Interviewer: How does a nanobody grip a surface where hydrophobic side chains lie among charges of both signs? That is the problem at this site on PdxT, a pyridoxal 5'-phosphate synthase subunit from Solibacter usitatus.

The target sequence is: MKKVGVLSLQGDFAAHGAALERAGAQPVFVREREQLNQIEGLILPGGESTTMLKLLRYEDLFDDVAEFGRTKPVFGTCAGAILMAKGVTNPAQESFGLVDIEVERNAYGRQTDSRIAQVRPFPDFENRTAPGELKAVFIRAPIIRRIEDGVRVLASYQGDPVLIEQGRFLVATFHPELTDDARVHSLFLSKL

The starting nanobody is: EVQLVESGGGLVQPGGSLRLSCAASGFDPSKYLFGWFRQAPGQEREFVALIVWKFGIIDYEDSAKGRFTISRDNAKNTVYLQMNSLKPEDTGVYFCAAVSLSVNSPEKYEYWGQGTQVTVSS

Predicted structure:
């Protein structure tokens, strides 16, 4: 059983723990640098990206997570997607800069009243996991505004990429951890 | 039978407070996202706040942020909306709604309460 870390300084890390178990992995809730030695991949959860950055600096973990991402798989959802993006706007924010995308943080005009959408993933995602629509939960979700050539889009919603990958990295602007669909986490596990 | 029953509405002066309750029965709330919505006269229904029951994850529309607090009580199967610093613009009928987080369920809110009136005027 593979061990996968979830950054547990702030946000919905418990939901990712449950999602990892559904996908057949053992979650490790990461609060200290020594725990990074126990895991094969790391999830950056949803929550408040500004607060996560402050806590990463306070706990002296920022550089350790950045170093982890240089060689190991990292998966970011919602606020975690902001932390992984090379460029962050509205407002600008420091990040790990792991993925060649630009995200806009305060994109409120794109949210639906229900916060839930059915998304048809691209065939490459379905072929690597299983067919069927994704139930995407958008809670204060960023919007991916630009992607560079090395980025593959796995799903879009209303013209915006919402699930993308680049090598060992996976990024979702929505919350796959809040439904019982294990496919997005299973795809991440395939990168370990 | 699934039911959502709102209560706690009333008449209040600007700056006042009200606490709305939404009692849920007939289903397991842990698999649902709950929302509060409001509808002013002549207006479309608008989102106010949400809570993901199992994990307590919340969100608010901009005008409610900092003034309203959504919460839930597991023992009572009840969602609350604490409304502080009320303004005349907050006047309307407030509805509780629930939508399943199961992949096999529709994306629309499945269950709606009958609403409770909130009136903010001097």
């Amino acid at each position: 059983m593979k061990k996968v870390g979830v950054l547990s300084l702030q946000g919905d890390f418990a939901a990712h723990g449950a999602a990892l178990e559904r996908a057949g992995a053992q979650p490790v809730f990461v609060r200290e640098r020594e725990q990074l030695n126990q895991i094969e991949g790391l999830i950056l959860p949803g929550g408040e990206s500004t607060t996560m950055l402050k806590l990463l600096r306070y706990e002296d973990l920022f550089d350790d997570v950045a170093e982890f991402g240089r060689t190991k798989p990292v998966f970011g959802t919602c606020a975690g997607a902001i932390l992984m993006a090379k460029g962050v706007t509205n407002p600008a924010q420091e990040s790990f800069g792991l993925v060649d995308i630009e995200v806009e943080r305060n994109a409120y005009g794109r949210q639906t009243d229900s916060r839930i959408a059915q998304v048809r993933p691209f065939p490459d995602f379905e072929n690597r996991t299983a067919p069927g629509e994704l139930k995407a939960v958008f809670i204060r979700a960023p919007i991916i505004r630009r992607i560079e050539d090395g980025v593959r889009v796995l799903a879009s919603y209303q013209g915006d990429p919402v699930l993308i990958e680049q090598g060992r990295f996976l990024v979702a602007t929505f919350h796959p951890e809040l439904t019982d669909d294990a496919r997005v986490h299973s795809l991440f596990l395939s990168k370990l | 039978e699934v039911q959502l029953v709102e209560s706690g509405g009333g008449l209040v002066q600007p700056g006042g407070s009200l606490r709305l309750s939404c009692a849920a029965s007939g289903f397991d709330p842990s698999k649902y996202l709950f929302g509060w919505f409001r509808q002013a006269p002549g207006q479309e229904r608008e989102f106010v706040a949400l809570i993901v029951w199992k994990f307590g994850i919340i969100d608010y529309e901009d005008s409610a942020k900092g003034r309203f607090t959504i919460s839930r009580d597991n023992a009572k199967n009840t969602v609350y909306l604490q409304m502080n610093s009320l303004k005349p613009e907050d006047t309307g009928v407030y509805f509780c709604a629930a939508v399943s987080l199961s992949v096999n369920s529709p994306e629309k809110y499945e269950y709606w309460g009958q609403g409770t009136q909130v009136t903010v005027s001097s």

Designer: Every structure and outcome here is a prediction, with no binding measurement behind it. Numbering runs sequentially along each chain and follows no antibody scheme.

Interviewer: The first design makes the binder swaps Phe55Leu, Asp59Gln and Val99Lys. On the target, the phenylalanine covers Ala14, Ala15 and Leu178, the aspartate pairs with Arg115, and the valine meets Ile116. What happens?

Designer: Predicted affinity is far lower, and no reliable pose emerges. Shrinking a hydrophobic contact, removing a salt bridge and adding positive charge could each contribute.

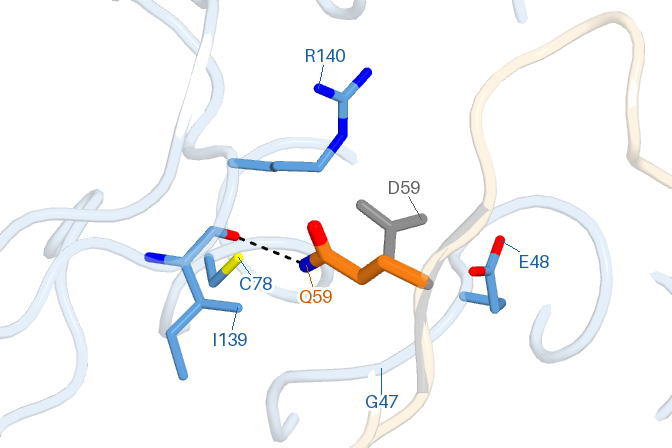
Asp59Gln near target Glu48, Ile139 and Arg140, with the old binder laid onto the new pose, the old side chain gray, the new orange and target residues blue. Each close-up shows one of several predicted models, with close polar atoms joined by dashes; a bond that most other predictions lack is treated as absent in the text.

Interviewer: What about Asp28Thr and Val99Glu? Binder Asp28 has no lasting contact, while Val99 in CDR3 rests on target Ile116.

Designer: The pair is predicted to be tolerated, so the start remains the incumbent, our best so far. The glutamate still touches target Ile116 and hydrogen-bonds to Ser114, but some CDR2 packing disappears, perhaps offsetting that bond.

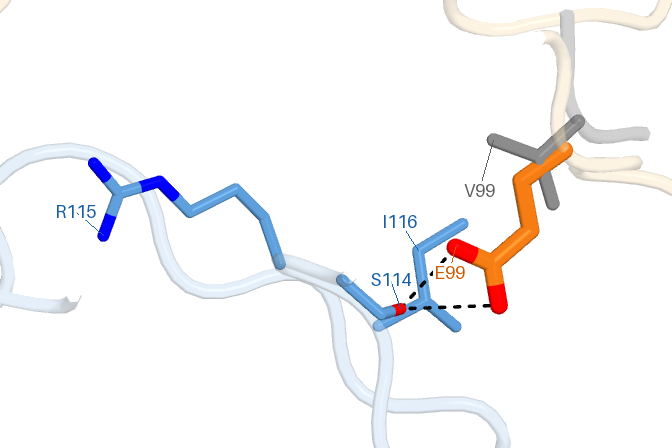
Val99Glu beside target Ser114, Arg115 and Ile116.

Interviewer: Next come Val52Met and Phe55Gln in CDR2. Both original residues touch target Leu178, and the ring also reaches Ala14 and Ala15.

Designer: The predicted effect is negative. Methionine spreads across target Val137, Ile139 and Leu178, while glutamine keeps only Leu178. A polar amide may cover the helical alanines poorly, though the methionine could also be displacing its neighbours.

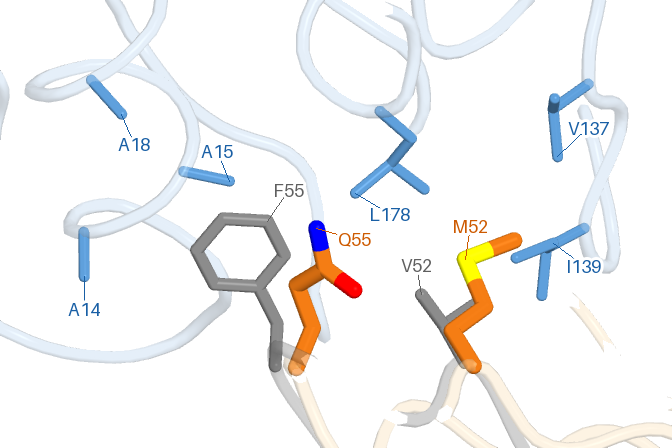
Phe55Gln and Val52Met with target Ala14, Ala15, Val137, Ile139 and Leu178.

Interviewer: And Leu50Gln with Ser105Asp? The leucine lies against target Arg115, and the serine has a backbone hydrogen bond to target Lys135.

Designer: That design is predicted to be severely damaging, with no trustworthy pose to inspect. Leucine may suit the hydrocarbon stretch of arginine better than glutamine does, but either swap could be responsible.

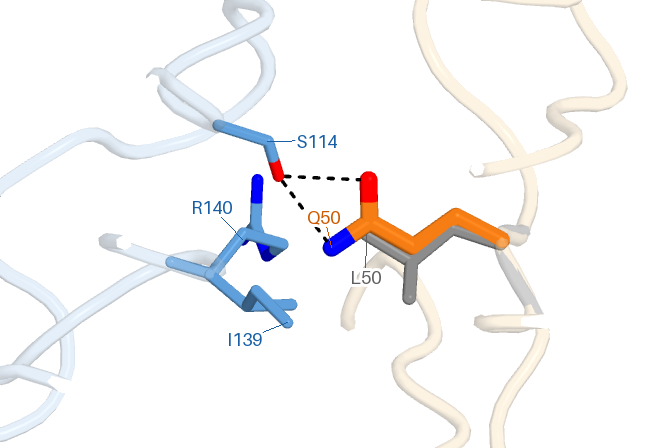
Leu50Gln near target Ser114, Ile139 and Arg140, with the old binder overlaid on the new pose.

Interviewer: Suppose Leu50Gln comes with Val99Gln and Pro106Gln. The old residues touch target Arg115, Ile116 and, faintly, Lys135, respectively.

Designer: Predicted affinity is again much lower, and the placement is uncertain. Leu50Gln is common to both designs, which casts suspicion on it without isolating it.

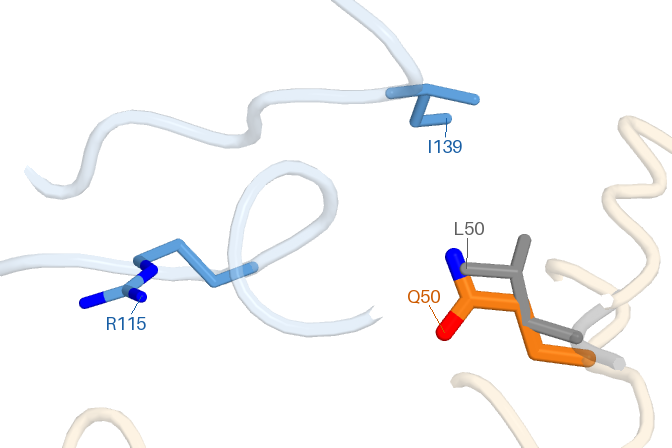
Leu50Gln with target Arg115 and Ile139.

Interviewer: How do Ile57Lys and Pro106Asp fare? The CDR2 isoleucine sits against target Asp12, Ile139 and Leu178, while the proline only grazes Lys135.

Designer: The predicted effect is neutral. Lysine forms a salt bridge with target Asp12 and keeps Ile139, but leaves Leu178 and approaches the positive Arg140. Attraction and repulsion may roughly cancel.

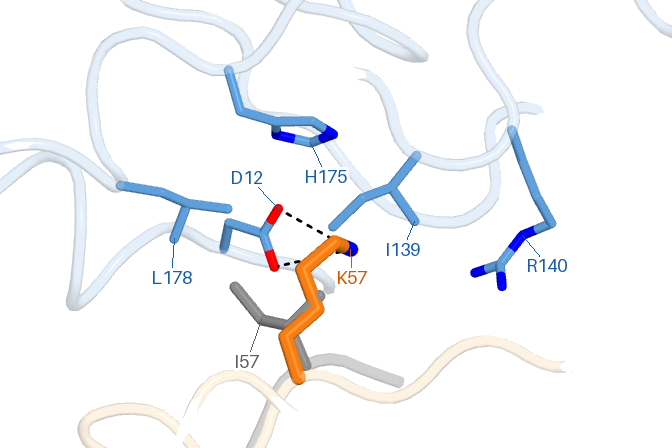
Ile57Lys among target Asp12, Ile139, Arg140 and Leu178.

Interviewer: Ile57His replaces that same isoleucine, together with Ser100Gln, where the serine makes a backbone bond to target Lys135.

Designer: These swaps are predicted to be tolerated, without gain. Histidine keeps the isoleucine's partners and hydrogen-bonds to target Asp12, although some contacts elsewhere go. Glutamine preserves the backbone bond, which presumably depends little on the side chain.

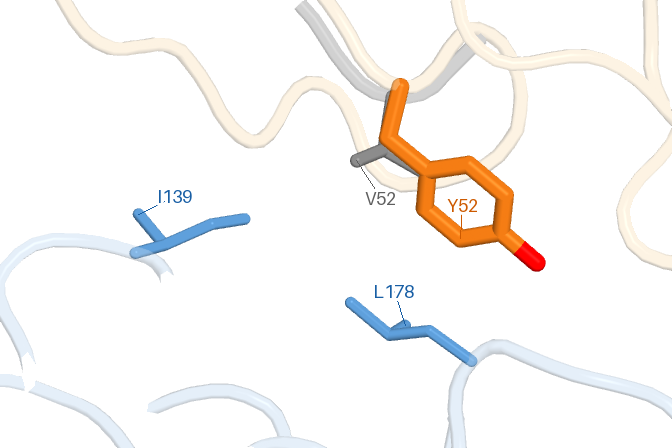
Ile57His among target Asp12, Ile139, His175 and Leu178.

Interviewer: What of Val52Tyr and Pro106Gln? The valine leans on target Leu178, and the proline brushes Lys135.

Designer: Predicted affinity is lower. Tyrosine still meets target Leu178, and glutamine skims Gln118 and Glu133. However, binder Phe55 loses target Leu178 and binder Ile57 loses target Asp12, suggesting that the larger ring crowds CDR2.

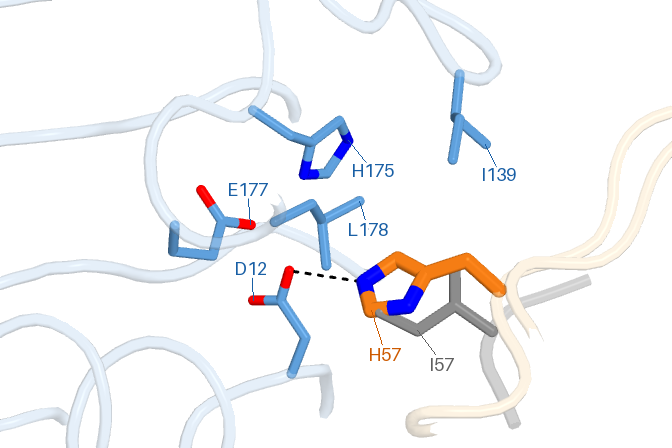
Val52Tyr beside target Ile139 and Leu178.

Interviewer: Now Pro106Gln is paired with Glu107Tyr. Beside that lightly engaged proline, the glutamate contacts target Ile116 and Gln118, bonding to the latter's backbone.

Designer: The predicted effect is strongly negative, leaving no dependable pose. Losing the glutamate's contacts may loosen CDR3. Yet every design containing Pro106Gln has fared worse, so the tyrosine cannot take sole blame.

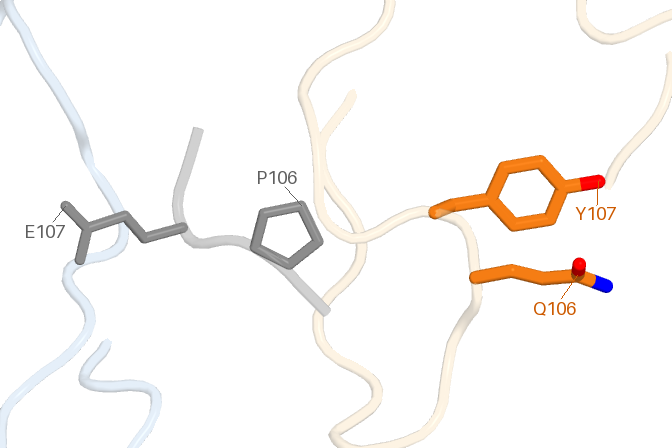
Glu107Tyr and Pro106Gln, with the old binder overlaid on the new pose and no target residue near enough to draw.

Interviewer: Take Ser102Val and Tyr109Asp, also in CDR3. The serine has a backbone bond to target Lys135, and the tyrosine rests on target Ser114.

Designer: This design is predicted to be advantageous and becomes the incumbent. Valine retains the backbone bond, and aspartate forms a salt bridge with the same lysine. Pairing a charge with a residue already held by the loop plausibly helps, though the valine may contribute too.

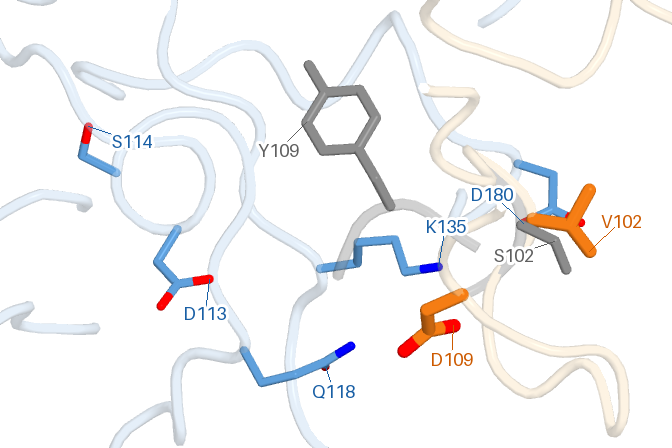
Ser102Val and Tyr109Asp with target Ser114, Lys135 and Asp180.

Interviewer: On that background, what do Asp28Thr and Tyr32Phe do? Neither CDR1 residue touches the target consistently.

Designer: Predicted affinity is about the same, so neither is kept. The replacements also stay out of the interface, which probably explains the indifference despite some rearranged contacts elsewhere.

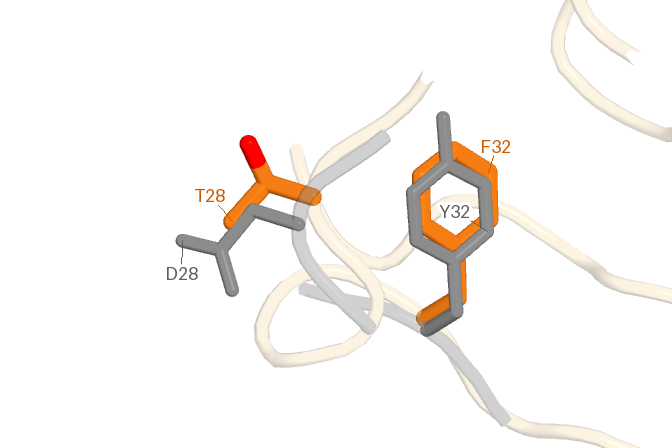
Asp28Thr and Tyr32Phe, with no target residue close enough to show.

Interviewer: And Ser100Phe with Val102Glu? Both existing residues make backbone bonds to target Lys135.

Designer: The combination is predicted to be highly damaging. Those bonds survive, but the glutamate lies against target Asp180, and binder Leu50 and Asp59 lose target Arg115. Repulsion between the acids is a likely cause, with the bulky phenylalanine another possibility.

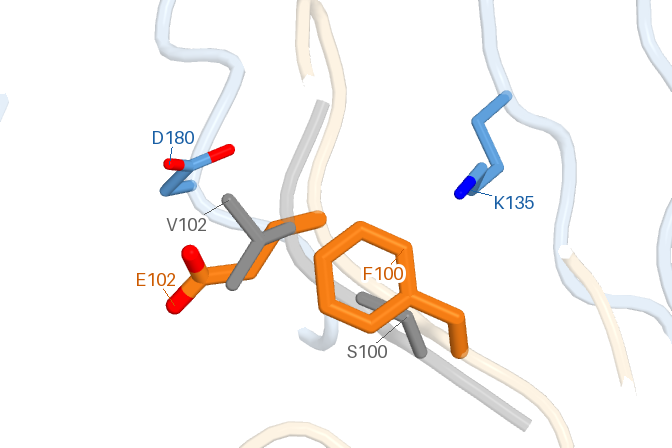
Val102Glu and Ser100Phe near target Lys135 and Asp180.

Interviewer: Next are Leu101Ile and Asp109Tyr. The leucine lightly touches target Ile116, Lys135, Val137 and Leu178 through Asp180, and the aspartate pairs with Lys135.

Designer: Predicted affinity is far lower, and the binder shifts. Isoleucine bonds backbone to backbone with target Asp180, while tyrosine meets Ile116 and bonds to the backbone of Ser114. The salt bridge goes, as do the backbone bonds from binder Val102 and Val103, so CDR3 may be seated less well.

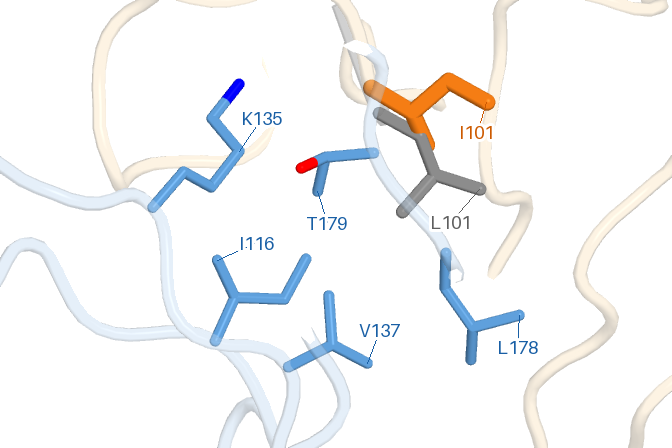
Leu101Ile among target Ile116, Lys135, Val137 and Leu178.

Interviewer: What about Asp28Thr, Val99Glu and Ser100Asn together? The aspartate has no regular partner, the valine touches target Ile116, and the serine has its backbone bond to Lys135.

Designer: The predicted effect is slightly positive, and all three enter the incumbent. Glutamate keeps target Ile116 while hydrogen-bonding to Ser114 and the backbone of Arg115. Asparagine preserves the bond to target Lys135, though binder Asp59 loses its bridge to target Arg115. The glutamate's bonds may help, but Val99Glu brings no gain in the earlier design, so its companions or the background probably matter.

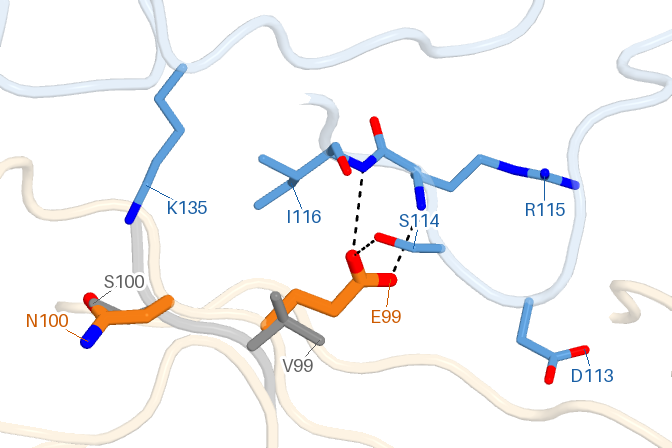
Val99Glu and Ser100Asn with target Ser114, Arg115, Ile116 and Lys135.

Interviewer: Then come Pro29Val in CDR1 and Lys108Pro in CDR3, both at positions without persistent target contact.

Designer: They are predicted to be tolerated, and the incumbent stands. Neither new residue engages the target. Binder Asp59 regains target Arg115 as binder Asp109 loses target Lys135, possibly an even trade.

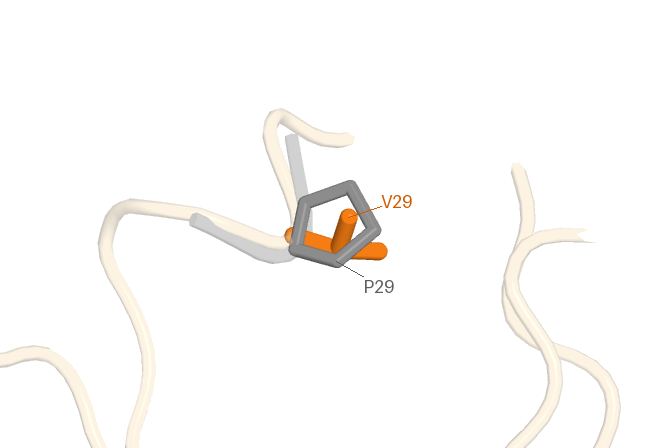
Pro29Val, with no target residue within drawing range.

Interviewer: What follows from Glu99Val, Asn100Ser and Val102Ser? The glutamate engages target Ser114, Arg115 and Ile116, and the others make backbone bonds to Lys135.

Designer: These reversions have a negative predicted effect. Valine keeps only target Ile116. Both serines hold target Lys135, and binder Ser102 adds a hydrogen bond to target Asp180, but the pose moves and binder Asp109 loses its salt bridge. That suggests the aspartate needs support from the rest of the loop.

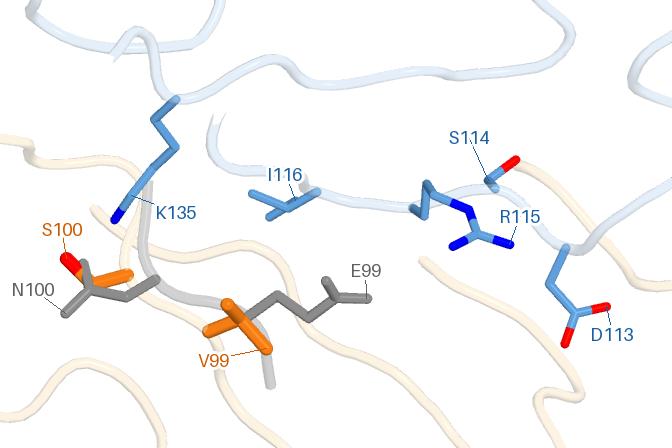
Glu99Val and Asn100Ser with target Ser114, Arg115, Ile116 and Lys135.

Interviewer: How about Tyr32Phe with Lys108Pro? Neither original residue has a stable partner on the target.

Designer: Predicted affinity is essentially unchanged, and the swaps are dropped. Their side chains find no partner either, so these positions probably matter little to the interface.

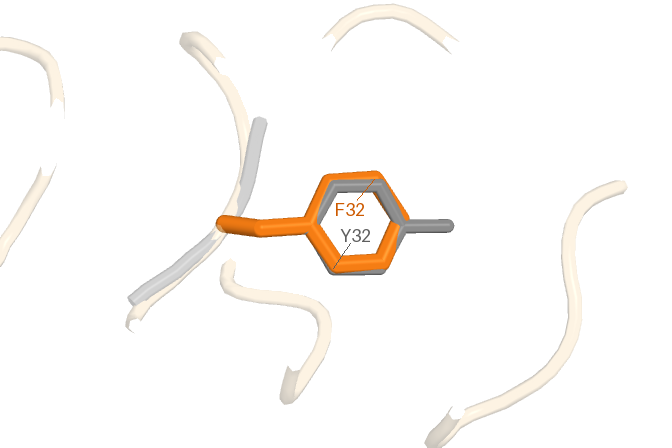
Tyr32Phe, with no target residue near enough to appear.

Interviewer: And Pro29Val with Lys54Ala? Like the proline, this CDR2 lysine makes no sustained target contact.

Designer: Predicted affinity is slightly higher, making this the incumbent. Neither replacement settles against the target, and the contacts do not explain the gain.

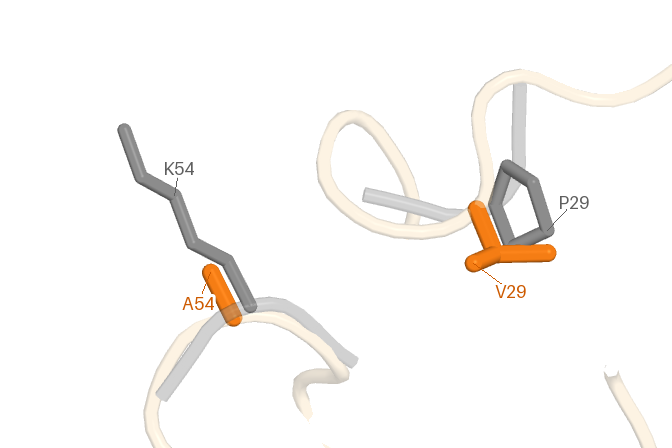
Lys54Ala and Pro29Val, with no target residue close enough to draw.

Interviewer: Which design is best overall?

Designer: That one, carrying Asp28Thr, Pro29Val, Lys54Ala, Val99Glu, Ser100Asn, Ser102Val and Tyr109Asp. Its predicted affinity is far higher than the start's, with moderate confidence in the modelled interface.

Its sequence is: EVQLVESGGGLVQPGGSLRLSCAASGFTVSKYLFGWFRQAPGQEREFVALIVWAFGIIDYEDSAKGRFTISRDNAKNTVYLQMNSLKPEDTGVYFCAAENLVVNSPEKDEYWGQGTQVTVSS

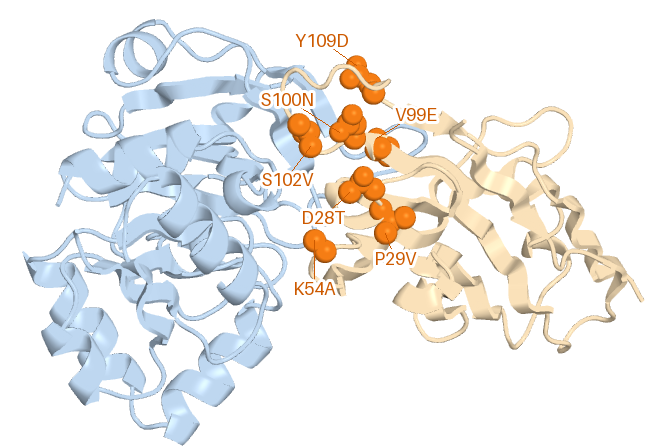
The final complex, with the target pale blue, the binder pale orange and side chains that differ from the start as orange spheres.

Interviewer: So what does this target want from a binder?

Designer: The predictions favor a largely hydrophobic CDR2. Binder Leu50 lies on target Arg115 and Ile139, while binder Val52, Phe55 and Ile57 gather around target Leu178, the ring also covering Ala14 and Ala15. Position 57 accepts lysine or histidine as well. Acids answer the nearby arginines: binder Asp59 pairs with target Arg115 and Arg140, and framework Asp62 with the latter. Framework Phe47 adds packing on target Arg115.

In CDR3, they favor glutamate at 99 against target Ser114 and Ile116, backbone bonds from binder positions 100 and 102 to target Lys135, and another from binder Val103 to target Asp180. Binder Val102 and Asp109 are favored together, although the aspartate's salt bridge is not among the final modelled contacts.

They disfavor an acid at binder position 102 beside target Asp180, glutamine at 50, larger residues at 52, and loss of binder Phe55 or Glu107. Each of those warnings comes from combined swaps, so each remains an inference.